The binder covered a surface of the DUF2808 domain-containing protein made up of β-strands and neighbouring loops. The strands presented leucine, isoleucine, proline and threonine side chains alongside charged ones, and the target's N-terminal region supplied further contacts.

Target sequence: MKGLISGSLSALILTTTSTAIAAPVNYEQINSQPSSQVALKINVPHITNSGIRNNNHFIRVAVVGMSLQDLMISVPSQMERFNGVRVRDKSGMDIAAKIEISQGNVSIIFEQPVAPGNSVEVQFTGVKMAVSTDKILLYGVTAKRVGLEGEIPIGTARIDIPN

The starting design, a helical minibinder of 71 residues, had the sequence: DSYYKNLKLGKLFAKQVIKILKKLIKKNPKYKDEYKFFKREIKKAFKYGPEKALYYAQIELYYYTQKLKAQ

Folding the sequences together gives this model.
């Protein structure tokens, strides 16, 4: 009896996600316990890491399955201002992109699509935070994939604010 | 057809994300901010279209499922 319920839930979730819609994530054992038995593969661009280095905030996106044409980032209201945005690949080299900063949003349009196997790190430099009691920053991230129309949300970047 | 199927599935997965977030809030109140953020963002995603909402809900379900298991 021990693992049958967990296996059944995983199979049910995979069936519902794969029927009529492209599934961004293959769920093998959703809601299963113990957690060591869950092996999920993300076959689309997704957020892998985010955090603070000095006064810089960073968001890292793995490019998987398809090339990225752009990224759009919704900046949290707690961020009062920042000096600039840098975009780098996994080697730390700048990625050629048109960067447009508007109120509450950053648009990054790559001159060349970023190919699968690479990563994109978006760095907000010289960040100043508004006075707030919040302990977490939440960035909404959307992307345009090569050959597909429209912006698709790829997740939420989460940055804990240290005391 | 596909519109309504995506809408139904998107609502189903969004409901599961909310269930997991409520469990996480019991253990750590910081998830209250993530709960409010998800409700706002999923509403926006449904305005763009049910396919986009379903896509987003699946990604967030993956994330919060992993967070719940790490508790």
């Amino acid at each position: 009896m021990k693992g049958l319920i967990s296996g059944s839930l995983s199979a049910l979730i995979l069936t519902t996600t794969s029927t009529a819609i492209a599934a961004p994530v293959n769920y093998e054992q959703i809601n299963s316990q113990p957690s060591s038995q869950v092996a999920l593969k993300i076959n689309v661009p997704h957020i892998t890491n985010s955090g603070i280095r000095n006064n810089n905030h960073f968001i890292r996106v793995a490019v998987v399955g398809m090339s990225l044409q752009d990224l759009m980032i919704s900046v949290p209201s707690q961020m009062e201002r920042f000096n600039g945005v840098r975009v780098r690949d996994k080697s730390g080299m700048d990625i050629a992109a048109k960067i447009e900063i508007s109120q509450g949003n950053v648009s990054i349009i790559f001159e060349q699509p970023v190919a699968p196997g690479n990563s994109v790190e978006v760095q907000f430099t010289g960040v100043k935070m508004a006075v707030s009691t919040d302990k977490i920053l939440l960035y909404g991230v959307t992307a345009k994939r090569v050959g597909l129309e429209g912006e698709i949300p790829i997740g939420t970047a989460r940055i804990d604010i240290p005391n | 057809d596909s519109y309504y199927k995506n809408l139904k599935l998107g609502k189903l997965f969004a409901k599961q994300v909310i269930k997991i977030l409520k469990k996480l809030i019991k253990k750590n109140p910081k998830y209250k901010d993530e709960y409010k953020f998800f409700k706002r963002e999923i509403k926006k995603a449904f305005k763009y279209g049910p396919e986009k909402a379903l896509y987003y809900a699946q990604i967030e379900l993956y994330y919060y499922t992993q967070k719940l298991k790490a508790q």

Helix 2 of the binder lay against target Ile136, Leu138 and Thr156. Helix 3 followed the target strand from Ile152 to Arg158 and also reached N-terminal target residues such as Ile21 and Pro24. All structures and outcomes were computed rather than measured, so each statement about binding is a prediction drawn from a modelled interface. Each trial made one substitution in the best design so far, termed the baseline, and was compared with it.

In trial 1, Tyr63Glu in helix 3 made predicted binding much weaker. The tyrosine had rested against target Arg158, an arrangement in which an aromatic ring can offer a broad face to the arginine. Glutamate might in principle have paired with that positive charge, but the variant could not be placed reliably on the target, suggesting that charge was no replacement for the ring.

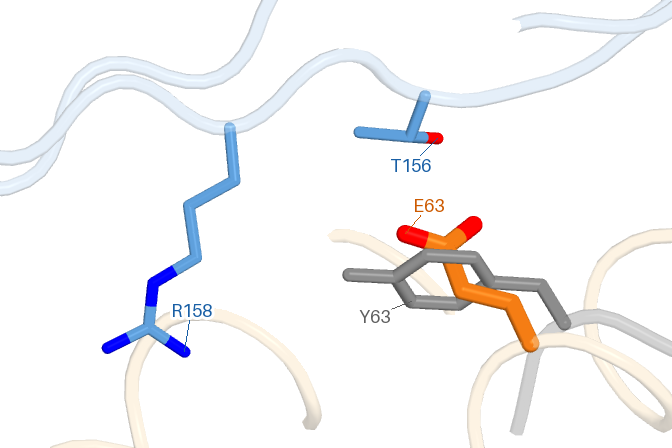
Tyr63Glu beside target Thr156 and Arg158, with the old side chain in gray, the new one in orange and the target's residues in blue. These views use one predicted model apiece and draw its polar contacts as dashes; the discussion ignores those that don't recur across predictions.

Trial 2 introduced Tyr56Trp, also in helix 3, and predicted binding was weaker. Tyr56 had lain over target Pro153 and Gly155 while hydrogen bonding to target Thr156. Tryptophan remains aromatic but is bulkier and lacks the hydroxyl. Either difference could have mattered, and no dependable model of the complex emerged to separate them.

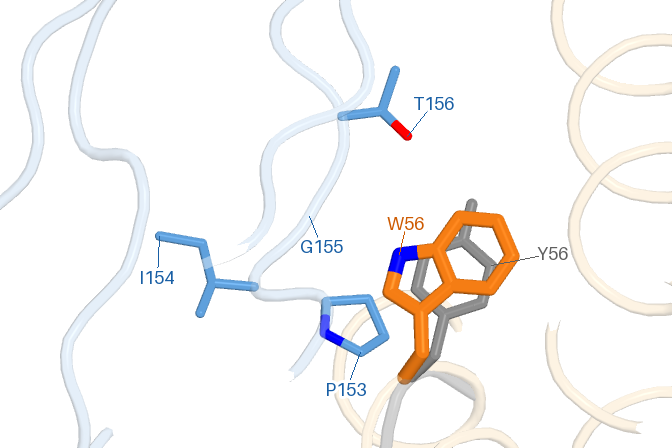
Tyr56Trp, superimposed on the baseline pose, with target Pro153, Ile154, Gly155 and Thr156.

With Tyr63Val in trial 3, predicted binding was far weaker. A short, branched hydrocarbon replaced the ring that had met target Arg158, and the binding mode became uncertain. Taken with the glutamate result, this implied that the position depended on tyrosine's reach or flat shape, which hydrophobic character alone did not supply.

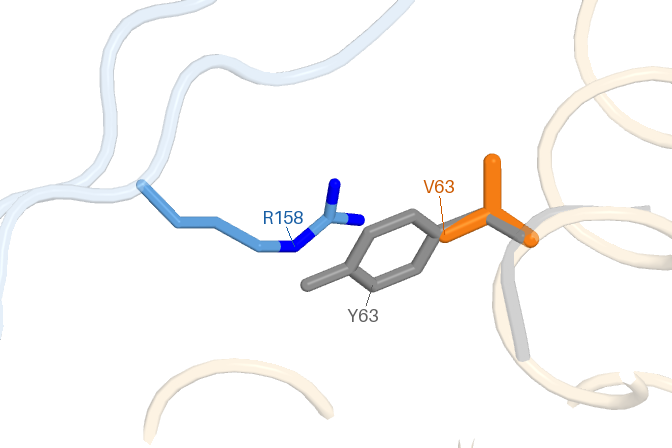
Tyr63Val, laid onto the baseline pose, next to target Arg158.

Glu60Lys, the substitution in trial 4, led to much weaker predicted binding. From the middle of helix 3, Glu60 had formed a salt bridge with target Arg158. Reversing the charge would remove that attraction and bring two positive groups together, a plausible cause, although the variant had no trustworthy pose in which to check it.

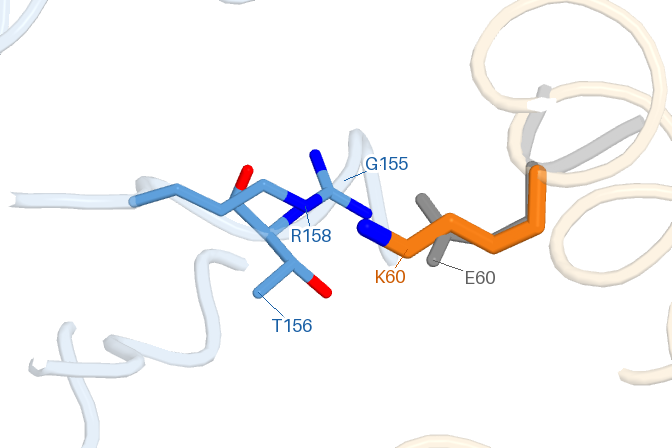
Glu60Lys, overlaid on the baseline pose, with target Gly155, Thr156 and Arg158.

Trial 5 tested Tyr56Val, for which predicted binding was far weaker. Valine could provide neither the hydrogen bond to target Thr156 nor, presumably, the same coverage of target Pro153 and Gly155, and the binder's placement was unresolved. The loss exceeded that with tryptophan, suggesting that a large ring retained some value over this flat stretch of strand.

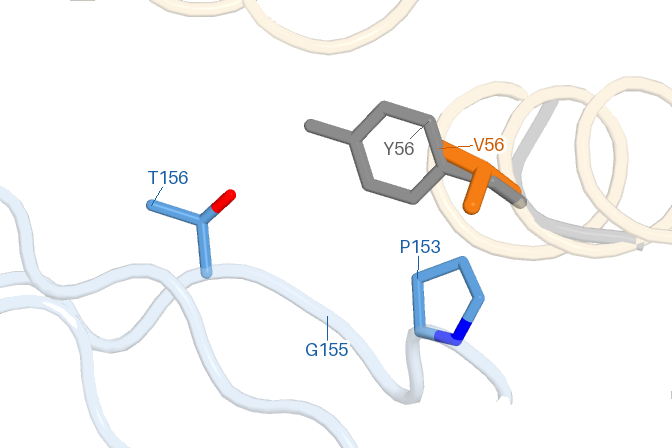
Tyr56Val, placed in the baseline pose, with target Pro153, Gly155 and Thr156.

In trial 6, Ala45Phe in helix 2 made predicted binding much stronger. Alanine had made no persistent contact, whereas the phenyl ring reached target Thr142 and Pro153, probably covering surface that a methyl group left unused. Proline rings are common partners for aromatic side chains. The binder also shifted, bringing its Thr65 against target Leu40. This variant became the baseline.

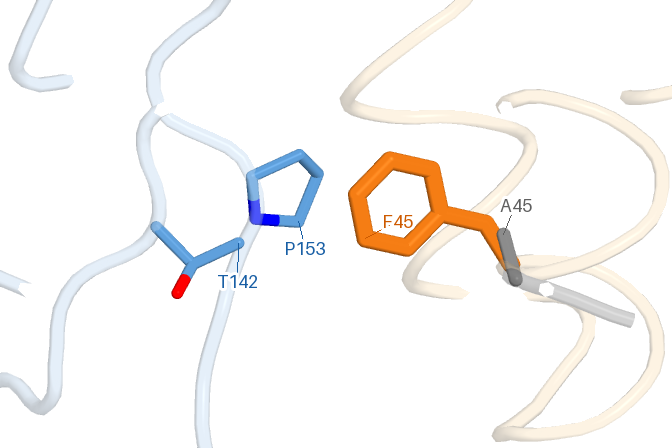
Ala45Phe with target Thr142 and Pro153.

Trial 7 applied Glu60Asn to the new baseline and gave much weaker predicted binding. In that baseline, Glu60 both hydrogen bonded to target Thr156 and paired with target Arg158. Asparagine can form hydrogen bonds but is neutral and shorter. No reliable complex was obtained, consistent with a need for the charge, the length or both.

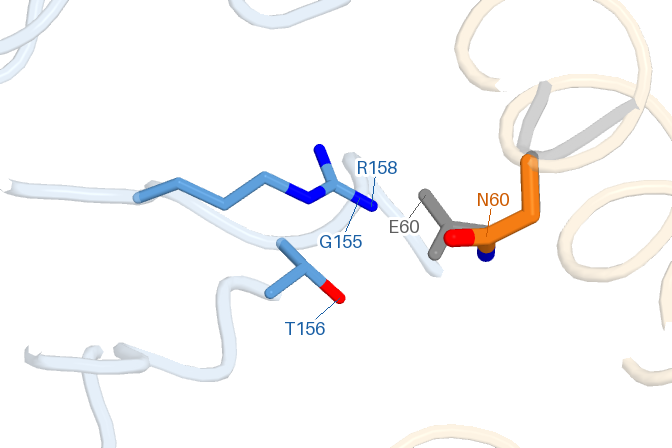
Glu60Asn, superimposed on the baseline pose, near target Gly155, Thr156 and Arg158.

After Ile59Ser in trial 8, predicted binding was far weaker. This helix 3 isoleucine had made a hydrophobic contact with target Ile154, and the small, polar serine held no lasting contact in its place. The binder moved, and its Thr65 parted from target Leu40. Loss of nonpolar packing near the centre of the interface was the likely cause.

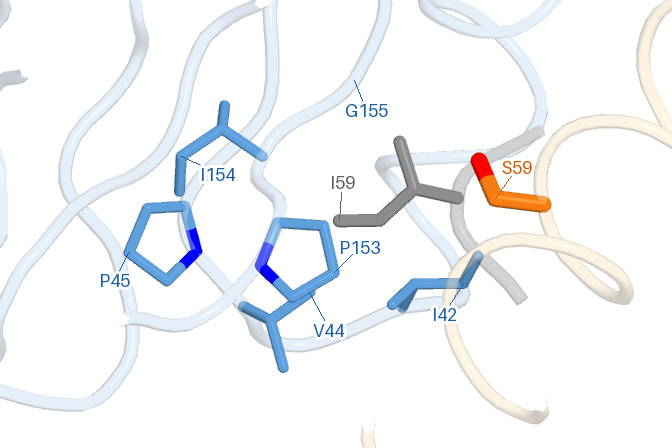
Ile59Ser among target Ile42, Val44, Pro45, Pro153, Ile154 and Gly155.

Ile59Ala followed in trial 9, and predicted binding was again much weaker. Alanine only grazed target Ile42 and Ile154, and the altered pose likewise lacked the contact between binder Thr65 and target Leu40. Because a small nonpolar residue also fared badly, missing bulk seemed a better explanation than serine's polarity alone.

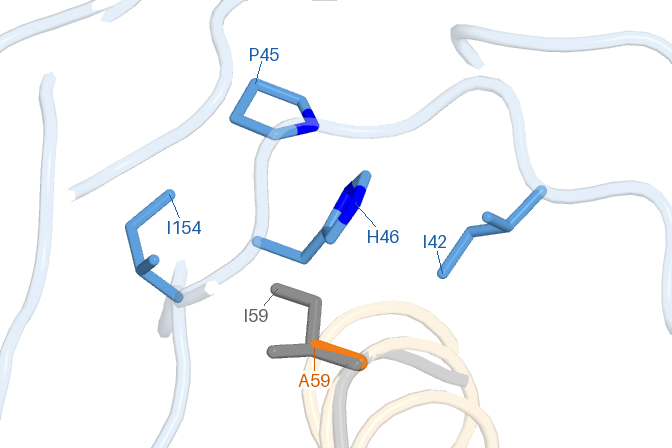
Ile59Ala, with the previous binder laid onto the new pose, near target Ile42, Pro45, His46 and Ile154.

Trial 10 placed Phe37Ser in helix 2, with much weaker predicted binding as the result. The phenylalanine had sat against target Leu138 and Thr156, spanning two strands with one nonpolar ring. Serine was probably too small and polar to cover that patch, although the variant's position on the target could not be established.

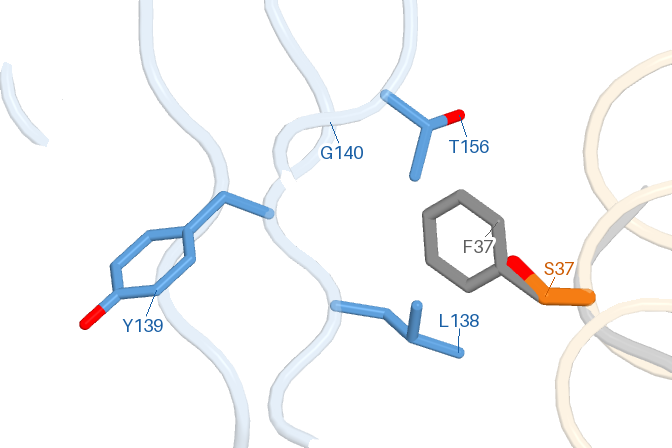
Phe37Ser, overlaid on the baseline pose, with target Leu138, Tyr139, Gly140 and Thr156.

For Phe37Thr in trial 11, predicted binding was also far weaker, and no well-defined pose was found. Threonine's additional methyl group apparently did little to replace the ring over target Leu138 and Thr156. The two results pointed to a need for a large hydrophobic side chain, without showing that it had to be aromatic.

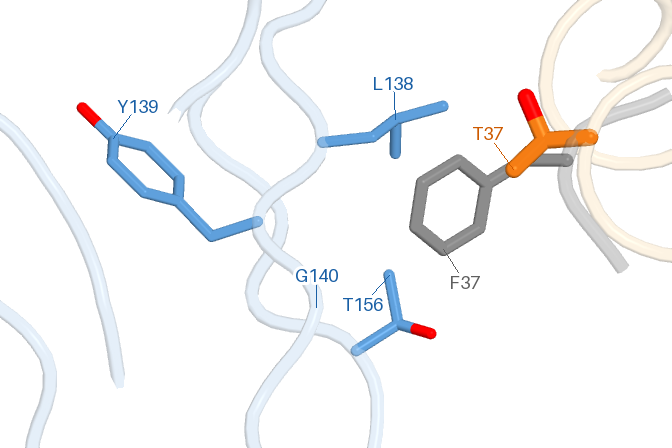
Phe37Thr, placed in the baseline pose, with target Leu138, Tyr139, Gly140 and Thr156.

Trial 12 introduced Asp33Gln in helix 2, and predicted binding was stronger. The aspartate had been close to the like charge of target Asp134. Neutral glutamine instead settled against target Asp134 and Ile136 and hydrogen bonded to the backbone of target Lys135 and Ile136, so relief of repulsion and the new bonds may both have contributed. The gain came despite a shift that separated binder Tyr55 from target Val44, and binder Tyr62 and Thr65 from target Leu40. The substitution was carried forward, making Asp33Gln/Ala45Phe the baseline.

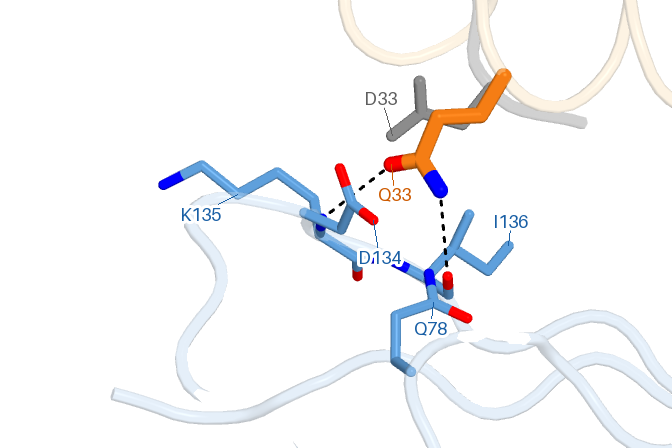
Asp33Gln with target Gln78, Asp134, Lys135 and Ile136.

Phe45Tyr, in trial 13, left predicted binding essentially unchanged. Tyrosine kept the contact with target Pro153 but not that with target Thr142, while a change in pose returned binder Tyr55 to target Val44 and binder Tyr62 to target Leu40. Either ring therefore appeared acceptable beside the proline. The baseline retained phenylalanine.

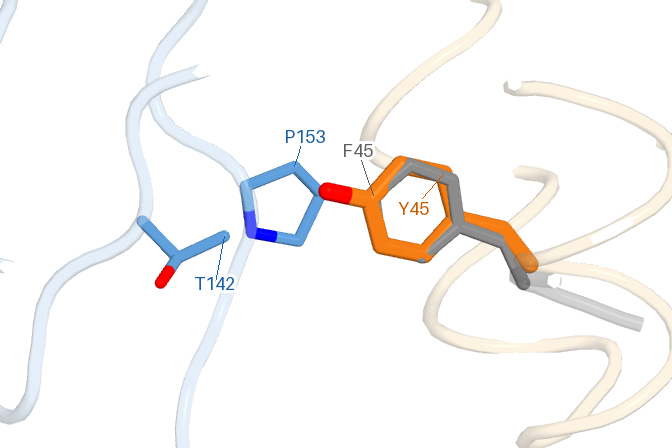
Phe45Tyr beside target Thr142 and Pro153.

In trial 14, Glu60Arg gave weaker predicted binding. The hydrogen bond to target Thr156 and the salt bridge to target Arg158 disappeared, and the new arginine merely brushed the target's Gln33 and Thr156. As the binder moved, its own Gln33 exchanged a hydrogen bond to the backbone of target Lys135 for one to target Asp134. Binder Glu34 left target Ile136 and binder Tyr63 left target Arg158, whereas binder Tyr55 gained target Val38 and Ala39. The result again suggested a preference for an acid, though the contacts did not clearly explain why arginine cost less than lysine or asparagine had in earlier baselines.

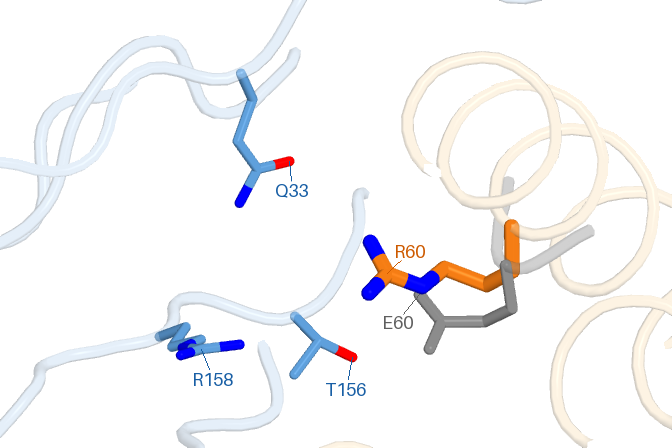
Glu60Arg with the target's Gln33, Thr156 and Arg158.

With Leu61Trp in trial 15, predicted binding became weaker. Leu61, in helix 3, had touched Leu9 in the target's N-terminal helix. Tryptophan kept that contact and added target Ile13, and a shift brought binder Tyr55 against target Val44. The contacts thus offered no explanation for the loss, and touching more of the target was no guarantee of a better prediction.

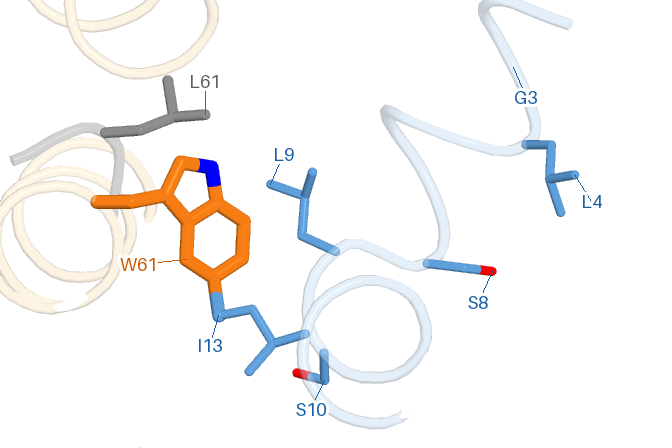
Leu61Trp near target Leu4, Ser8, Leu9, Ser10 and Ile13.

Trial 16 tested Thr65Ser, towards the end of helix 3, and predicted binding stayed about the same. Threonine had leaned on target Ile5, whereas serine, one methyl group smaller, had no consistent partner in the shifted pose. That contact seemed to contribute little, and the baseline kept Thr65.

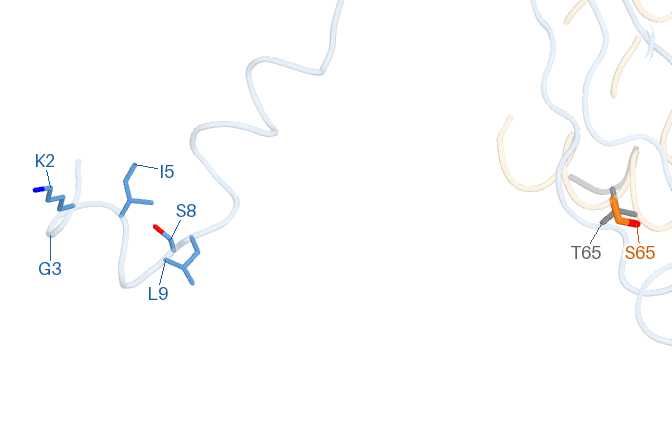
Thr65Ser near target Lys2, Gly3, Ile5, Ser8 and Leu9.

Trial 17 repeated Ile59Ser, now in the baseline containing binder Gln33, and predicted binding was much weaker. Packing against target Ile154 gave way to a glancing contact with target Ser36, and the repositioned binder brought its Tyr55 to target Val44. The improvement in helix 2 had evidently not made the isoleucine dispensable.

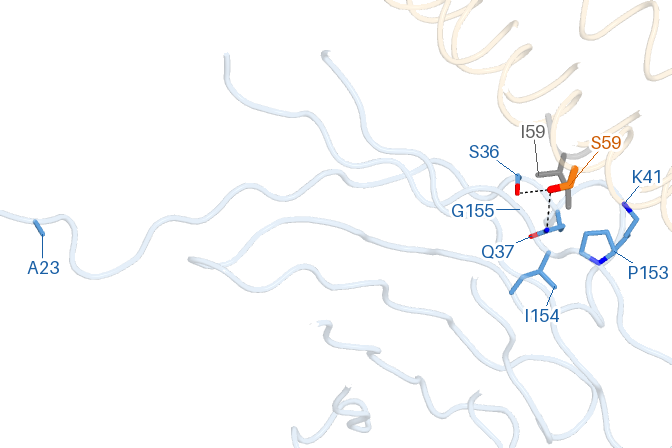
Ile59Ser among target Ala23, Ser36, Gln37, Lys41, Pro153, Ile154 and Gly155.

The best design overall was Asp33Gln/Ala45Phe, which had a confidently modelled interface and much stronger predicted binding than the starting design. Its sequence was: DSYYKNLKLGKLFAKQVIKILKKLIKKNPKYKQEYKFFKREIKKFFKYGPEKALYYAQIELYYYTQKLKAQ

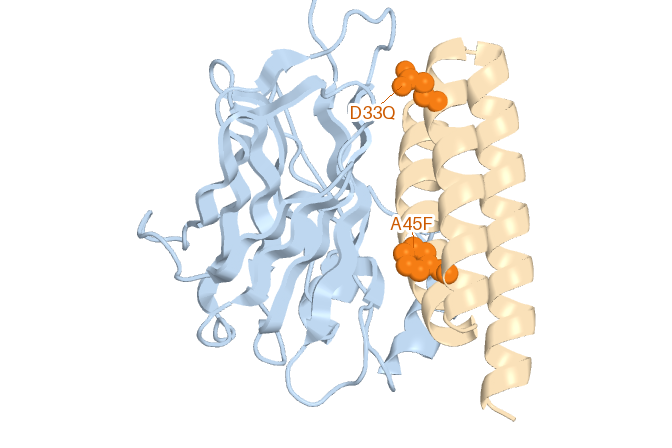
The whole final complex, with the target in pale blue, the binder in pale orange and the side chains introduced by Asp33Gln/Ala45Phe as orange spheres.

Overall, the predictions favored a binder that covered the target's strands with large side chains from helices 2 and 3. These were phenylalanine at binder position 37 over target Leu138 and Thr156, phenylalanine or tyrosine at 45 and tyrosine at 56 against target Pro153, and a bulky hydrophobic residue, here isoleucine, at 59 against target Ile154. Around target Arg158 they favored both an acid and a ring, supplied by binder Glu60 and Tyr63. Binder Glu34 and Tyr64 also engaged that arginine but were not varied. At binder position 33, a neutral amide able to reach the target backbone was preferred to a negative charge beside target Asp134.

The changes to avoid, according to the predictions, were small side chains at binder positions 37 and 59, loss of the tyrosine at 56 or 63, and removal or reversal of the charge at 60. Added bulk helped at binder position 45, where alanine had made no steady contact, but tryptophan was unfavorable at the already engaged positions 56 and 61, while the peripheral position 65 accepted threonine and serine about equally.